# Fitting a minibinder to a fish mRNA capping enzyme

The surface covered by the binder is a patch of β-strands and adjoining loops, largely hydrophobic, with a few charged side chains. It belongs to an mRNA capping enzyme adenylation domain-containing protein from Teleostei, and the binder is a 63-residue miniprotein. All structures and outcomes described here come from computational prediction, and none is measured.

Target sequence: MLINGKNEVHMIDRDNSVFHIANLEFPFRKDLRVHLANTLLDGEMIIDKVNGQPVPRYLIYDIIKFNGQPVGQCDFNIRLLCIEKEIISPRMEKMKTGQIDKTKEPFSVRNKPFFDIHAARKFRDSSKA

Starting binder: MFKFEEKEGIYVKIYDVDGEPYVFFIYQPEDEETGTLLMNVAVKNQEEFEKKYEEFVKKVEKR

Co-folded model of the target and the binder:
Amino acid sequence: MLINGKNEVHMIDRDNSVFHIANLEFPFRKDLRVHLANTLLDGEMIIDKVNGQPVPRYLIYDIIKFNGQPVGQCDFNIRLLCIEKEIISPRMEKMKTGQIDKTKEPFSVRNKPFFDIHAARKFRDSSKA
Amino acid sequence: MFKFEEKEGIYVKIYDVDGEPYVFFIYQPEDEETGTLLMNVAVKNQEEFEKKYEEFVKKVEKR
Repeated sequence: MLINGKNEVHMIDRDNSVFHIANLEFPFRKDLRVHLANTLLDGEMIIDKVNGQPVPRYLIYDIIKFNGQPVGQCDFNIRLLCIEKEIISPRMEKMKTGQIDKTKEPFSVRNKPFFDIHAARKFRDSSKA
Repeated sequence: MFKFEEKEGIYVKIYDVDGEPYVFFIYQPEDEETGTLLMNVAVKNQEEFEKKYEEFVKKVEKR
């Protein structure tokens, strides 16, 4: 998923097709009125079931660039913290205040949970390969 | 996957997780370099897909 310099959100599919995502915003943690720019996320689209209803979710695995800064060289634990703090939490804050209407979003955005230190270390080694 | 008459500027992406298709409908006008996701929906079968596809086509043709 790519956020460009014009605050436009794009999905990059596995076949390298690119399409624009309307009604999806990424507020800046330090000022929620500001949209993130020049941010590159790695993740996957899944379909979850909530009360028997299909709910599309984008699960963020990793972050390569944040707000113009290349962060892909940082330790994996730092990149995971960056996703939670800079991508997920600002969106949740605006949802709690009603400033983001979840019902108008095409899919939800979440970070992928890592429940095991061994599993988290395993993912780090795979991304270096 | 689903059968449909292809139309210019209309793209369909299907996410099939455990036999539950979820469809993204994308429209790219001739004067734009990138398509936009305009509708996404779960469908169970070809009949439901055809209904949603026709709905999407009418939506973009009225623009």

At the outset, the binder's first strand reaches target D13, D15, S17, M45 and I47. Its second lies over target F19, M45, I47, P54 and P56, and its third runs alongside target H20. Each step makes substitutions in the incumbent, the best binder so far, and is ranked against it.

## Step 1. Positions 8, 22 and 41

With E to P at position 8, Y to L at position 22 and V to A at position 41, the design ranks better and becomes the incumbent. Only position 22 touches the target steadily. Tyrosine there spans target I47, P54 and P56, whereas leucine sits against M45 and I47. Binder Y15 also moves from target M45 to a hydrogen bond with target D13. Leucine plausibly suits this aliphatic patch, but its share of the gain is not isolated.

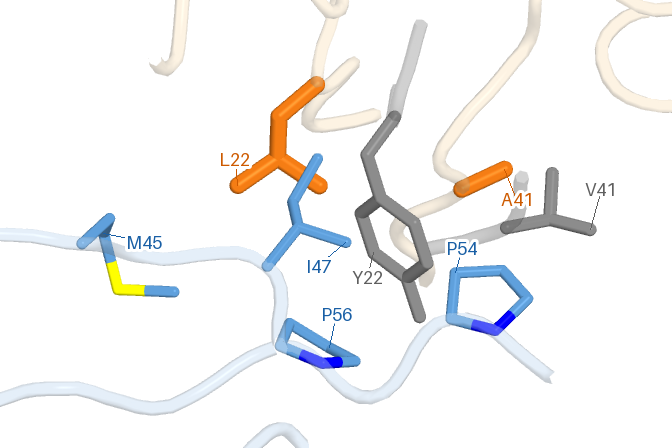
Y to L at position 22 and V to A at position 41 near target M45, I47, P54 and P56, with old side chains gray, new ones orange and target residues blue. Only one of the repeated predictions is pictured each time, with dashes for its possible hydrogen bonds; the text counts only contacts that most of the models share.

## Step 2. Positions 26 and 37

Changing I to N at position 26 and L to D at position 37 ranks far worse, and no reliable complex is predicted. Both original side chains rest on target F19, and binder L37 also reaches target I21 and F107. Burying an amide and a carboxylate against these nonpolar groups is probably costly.

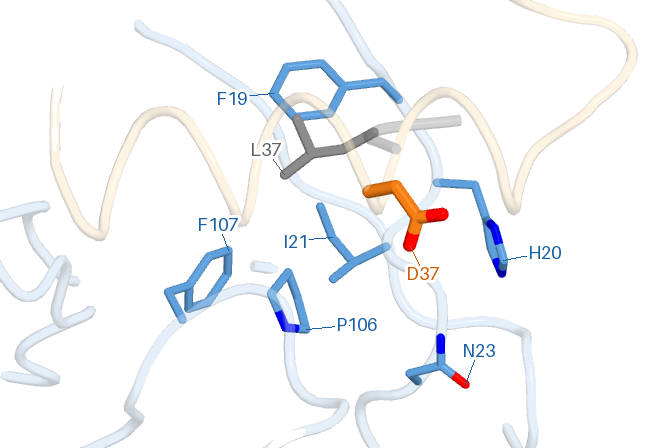
L to D at position 37, overlaid on the earlier pose, near target F19, I21 and F107.

## Step 3. Positions 26, 34 and 36

The combination of I to A at position 26, T to P at position 34 and T to S at position 36 ranks far worse, leaving the binder's placement uncertain. In the incumbent, I26 and T34 cover target F19, while T36 leans on target H20. Alanine and serine offer less nonpolar surface, and proline may redirect the loop.

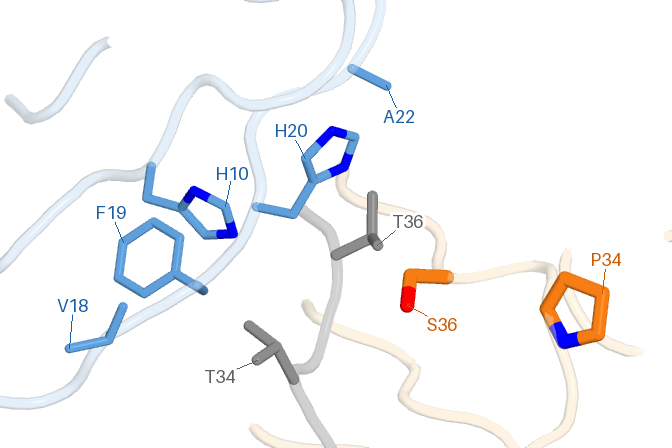
T to P at position 34 and T to S at position 36, overlaid on the earlier pose, near target F19 and H20.

## Step 4. Positions 13 and 26

A variant with K to R at position 13 and I to M at position 26 ranks far worse and has no dependable pose. Binder K13 forms salt bridges with target D13 and D15 and a hydrogen bond with S17. Arginine keeps the charge but may fit this cluster poorly; alternatively, flexible methionine may cover target F19 less well than isoleucine.

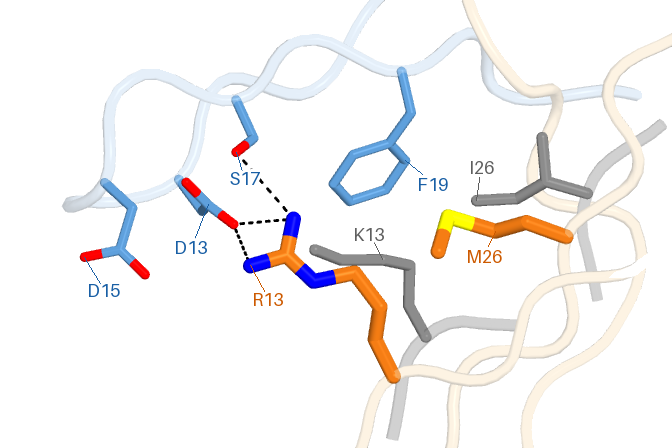
K to R at position 13 and I to M at position 26, with target D13, D15, S17 and F19.

## Step 5. Positions 13, 35 and 36

Substituting K to H at position 13, G to L at position 35 and T to Q at position 36 ranks far worse, with no convincing arrangement of the chains. Histidine, short and mostly neutral, is unlikely to replace lysine between the target aspartates. The other substitutions may disturb the segment where binder G35 makes a backbone hydrogen bond with target H20.

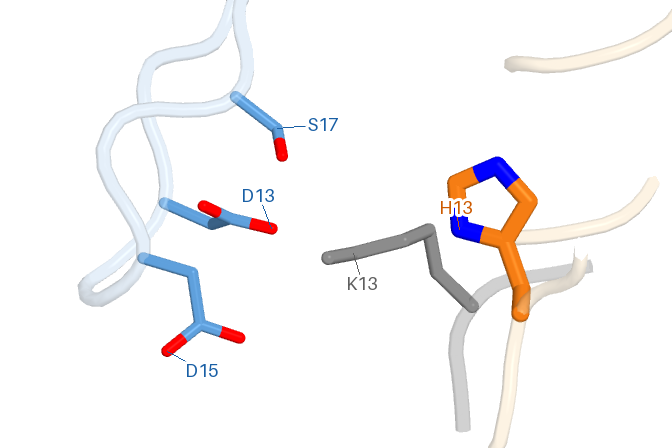
K to H at position 13, overlaid on the earlier pose, near target D13, D15 and S17.

## Step 6. Position 35

On its own, G to P at position 35 ranks worse and is set aside. Proline keeps the backbone hydrogen bond to target H20 and adds contact with target F19, so the contacts do not explain the decline. Its rigid ring may sit awkwardly in the loop as it stands.

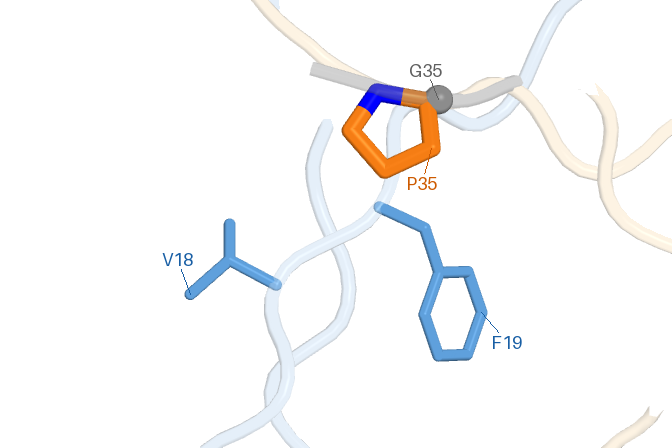
G to P at position 35, beside target V18 and F19.

## Step 7. Positions 17, 22 and 35

Together, V to F at position 17, L to I at position 22 and G to N at position 35 rank far worse, and the predicted docking becomes unreliable. Binder V17 lies against target I46 and I47, with binder L22 next to it on target M45 and I47. Hydrophobicity is preserved there, so extra bulk or altered branching could be responsible, as could the loop substitution.

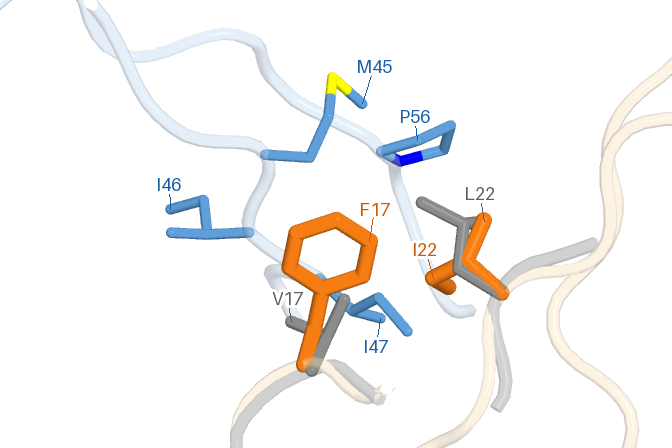
V to F at position 17 and L to I at position 22, overlaid on the earlier pose, near target M45, I46 and I47.

## Step 8. Position 40

The single substitution N to A at position 40 ranks better and is carried forward. Asparagine donates a hydrogen bond to the backbone of target P106, while alanine only grazes target P56 and P106. Binder K13 also loses its salt bridge to target D15. In exchange, binder T36 meets target A22, and binder L37 gains a backbone hydrogen bond with A22 and contact with P106. The smaller side chain apparently lets the third strand settle closer.

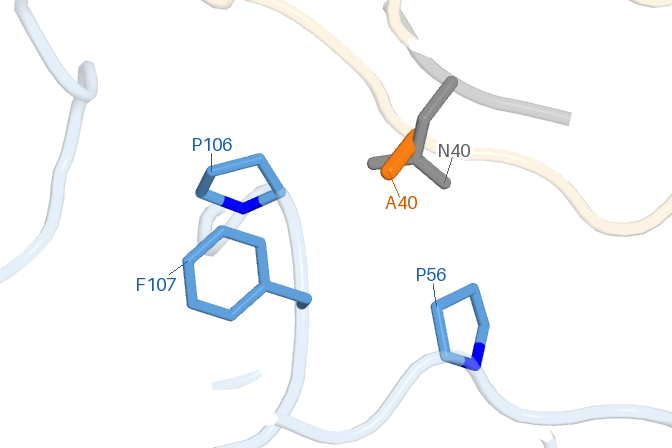
N to A at position 40, beside target P56, P106 and F107.

## Step 9. Positions 13, 40 and 42

With K to M at position 13, A to I at position 40 and A to E at position 42, the design ranks far worse and cannot be placed with confidence. Methionine cannot maintain the salt bridge to target D13. Isoleucine may crowd target P56 and P106, and glutamate brings a charge to where alanine meets nonpolar target I47 and P54.

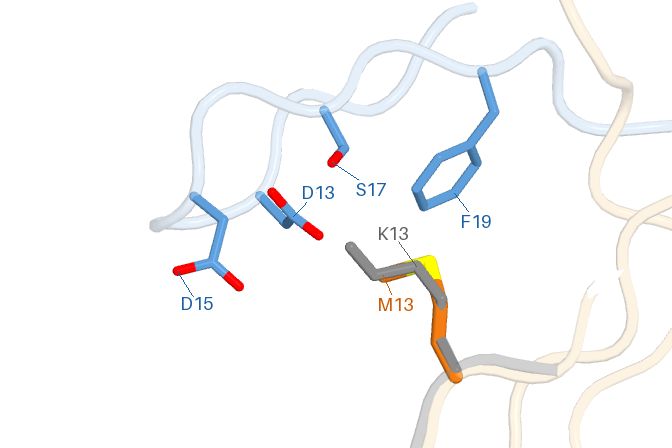
K to M at position 13, overlaid on the earlier pose, near target D13, D15 and S17.

## Step 10. Positions 20 and 37

Pairing E to P at position 20 with L to Y at position 37 ranks far worse, giving no trustworthy complex. Proline removes the carboxylate that pairs with target K49. Tyrosine may be too large for the space leucine fills among target F19, I21, P106 and F107.

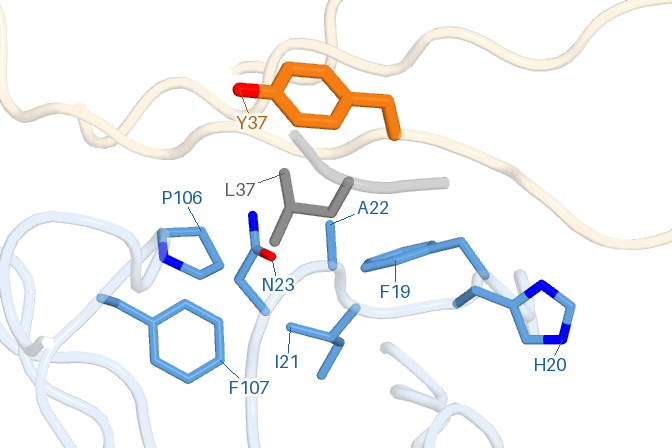
L to Y at position 37, overlaid on the earlier pose, among target F19, I21, P106 and F107.

## Step 11. Positions 36 and 40

T to P at position 36, with A to N at position 40, ranks far worse and leaves the pose unresolved. Asparagine reverses the gain of step 8, but earlier designs dock with it. Suspicion therefore falls mainly on proline, which replaces the threonine lying against target H20 and A22 and could distort the strand pairing.

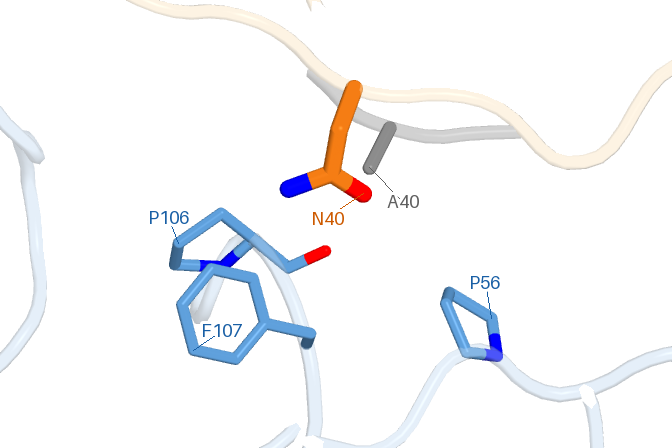
A to N at position 40, near target P56, P106 and F107.

## Step 12. Positions 26, 34 and 35

The design carrying I to F at position 26, T to V at position 34 and G to P at position 35 ranks better and takes over as incumbent. Phenylalanine, like isoleucine, contacts target F19, now ring against ring. Valine gives up threonine's contact with F19 and brushes target H10, V18 and H20, while proline retains the backbone bond to H20. Binder T36 gains a hydrogen bond to target H20, and binder K13 recovers its bridge to target D15. Since proline alone ranks worse in step 6, its effect either depends on context or is outweighed here.

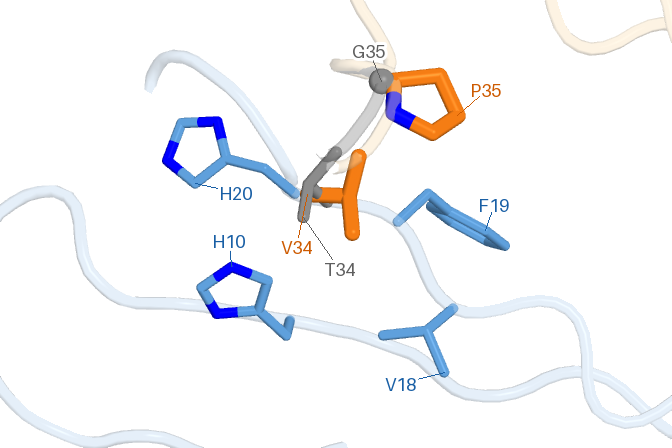
T to V at position 34 and G to P at position 35, beside target H10, V18, F19 and H20.

## Step 13. Positions 13, 35 and 36

Introducing K to A at position 13, P to Y at position 35 and T to L at position 36 ranks far worse, without a credible docked structure. Alanine cannot engage target D13, D15 or S17 as lysine does, and leucine lacks threonine's hydroxyl for bonding to target H20. Tyrosine may also crowd the loop.

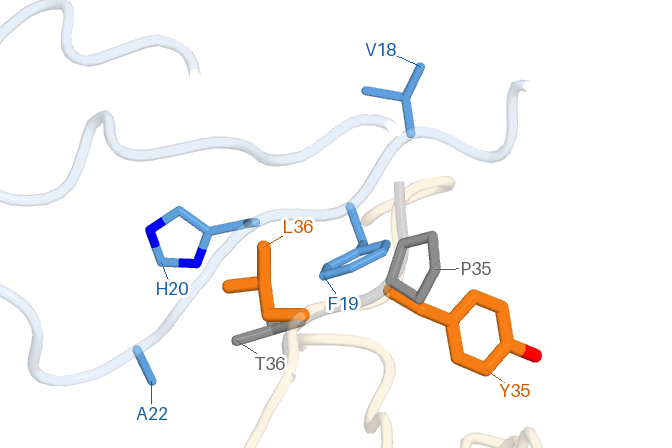
P to Y at position 35 and T to L at position 36, overlaid on the earlier pose, near target F19, H20 and A22.

## Step 14. Position 18

D to N at position 18 ranks about the same, so the incumbent stays. Neither side chain at this loop position holds a contact with the target. A backbone hydrogen bond appears between binder A40 and target P106, without evident benefit.

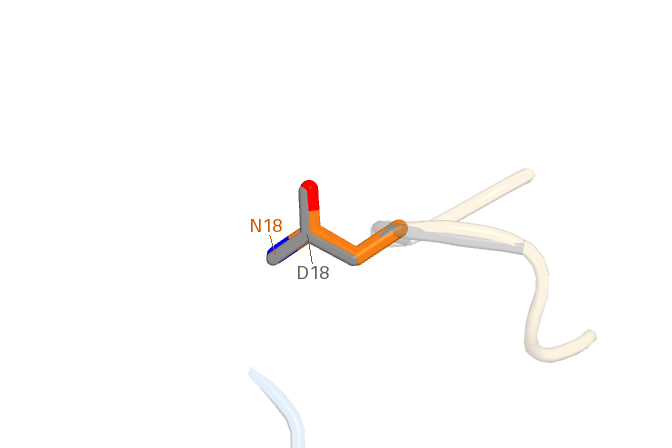
D to N at position 18, with no target residue near enough to draw.

## Step 15. Position 48

Shortening E to D at position 48 leaves the ranking essentially level and is not retained. This helix position keeps its charge and has no lasting target contact in either form. The bond between binder A40 and target P106 appears here too.

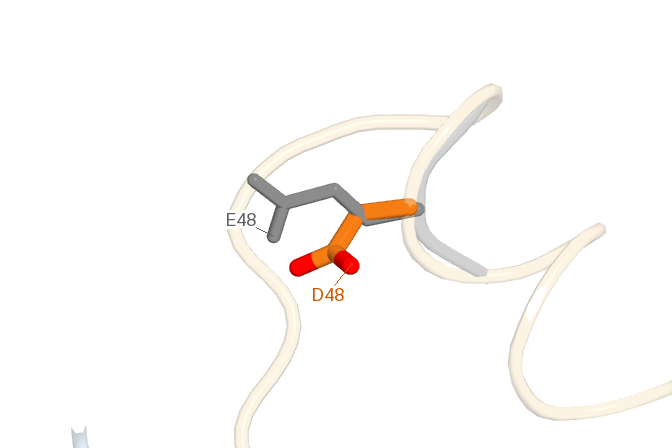
E to D at position 48, with no target residue in range.

## Step 16. Positions 13, 37 and 42

K to E at position 13, L to I at position 37 and A to M at position 42 rank far worse, and no binding mode is predicted with confidence. Glutamate would be expected to repel target D13 and D15. Isoleucine reshapes the side chain lying between target F19 and F107, and methionine may overfill the space beside target I47 and P54.

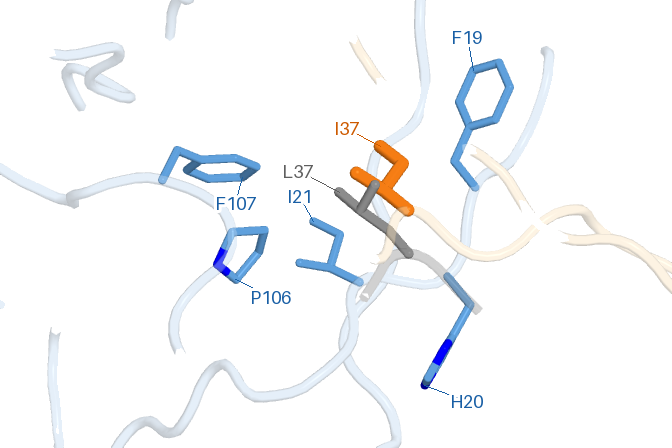
L to I at position 37, near target F19, I21, P106 and F107.

## Step 17. Positions 22, 39 and 40

Combining L to F at position 22, M to I at position 39 and A to S at position 40 ranks far worse, although a pose is still predicted. Leucine contacts target M45 and P56, whereas phenylalanine lies on I47, P54 and P56. Isoleucine loses methionine's faint contact with target P106, and serine trades alanine's contact with P56 for a hydrogen bond to the P106 backbone. Binder K13 loses target D15, and binder Y15 loses target D13. Positions 22 and 40 thus resume their starting contacts, which may shift the first strand off the acidic cluster.

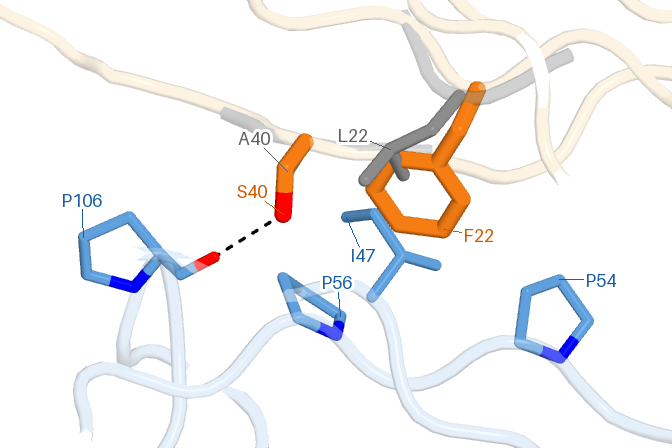
L to F at position 22 and A to S at position 40, with the old binder overlaid on the new pose, near target I47, P54, P56 and P106.

## Step 18. Positions 1 and 54

With M to Q at position 1 and E to K at position 54, the design ranks better and replaces the incumbent. Neither the terminal position nor the helix position contacts the target steadily, before or after. The contacts leave the gain unexplained, though an effect on the binder's fold or net charge is possible.

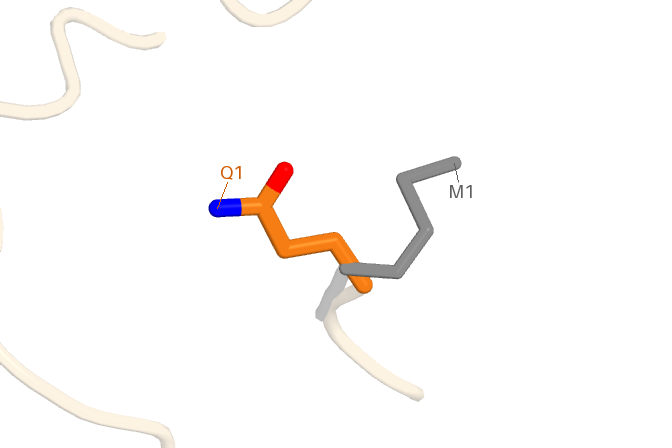
M to Q at position 1, with no target residue close enough to show.

## What the target favors

The best design retains the substitutions of steps 1, 8, 12 and 18. It ranks far better than the start, and its interface is predicted with confidence.

Final binder: QFKFEEKPGIYVKIYDVDGEPLVFFFYQPEDEEVPTLLMAAAVKNQEEFEKKYKEFVKKVEKR

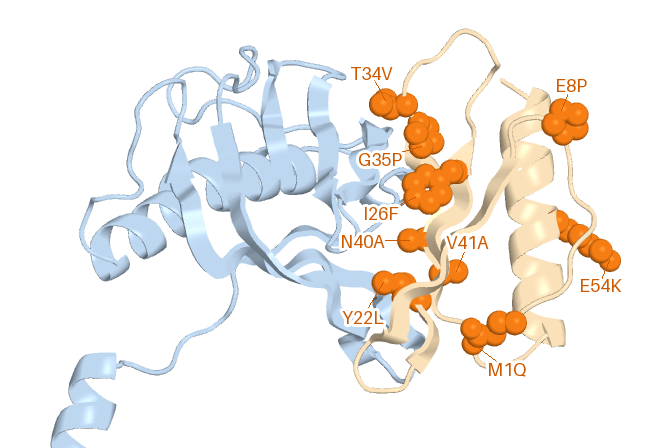
The final complex, with the target pale blue, the binder pale orange and side chains that differ from the start shown as orange spheres.

The predictions favor a hydrophobic center flanked by complementary charges. Binder F24, F26 and L37 surround target F19, while binder V17, L22 and A42 cover the patch formed by target M45, I46, I47, P54 and P56. Binder K13 and Y15 engage the acidic cluster around target D13, and binder E20 pairs with target K49. Positions 35 to 37 need a backbone able to pair with the target around H20 and A22, with threonine favored at 36. Position 40 does best small and nonpolar, even at the cost of a hydrogen bond.

The predictions argue against replacing binder K13 or L37, even conservatively, and against polar or small residues at 26, proline at 36, and bulk at 17, 40 or 42. These warnings all come from combined substitutions, so they are less certain than the isolated preference for alanine over asparagine at position 40.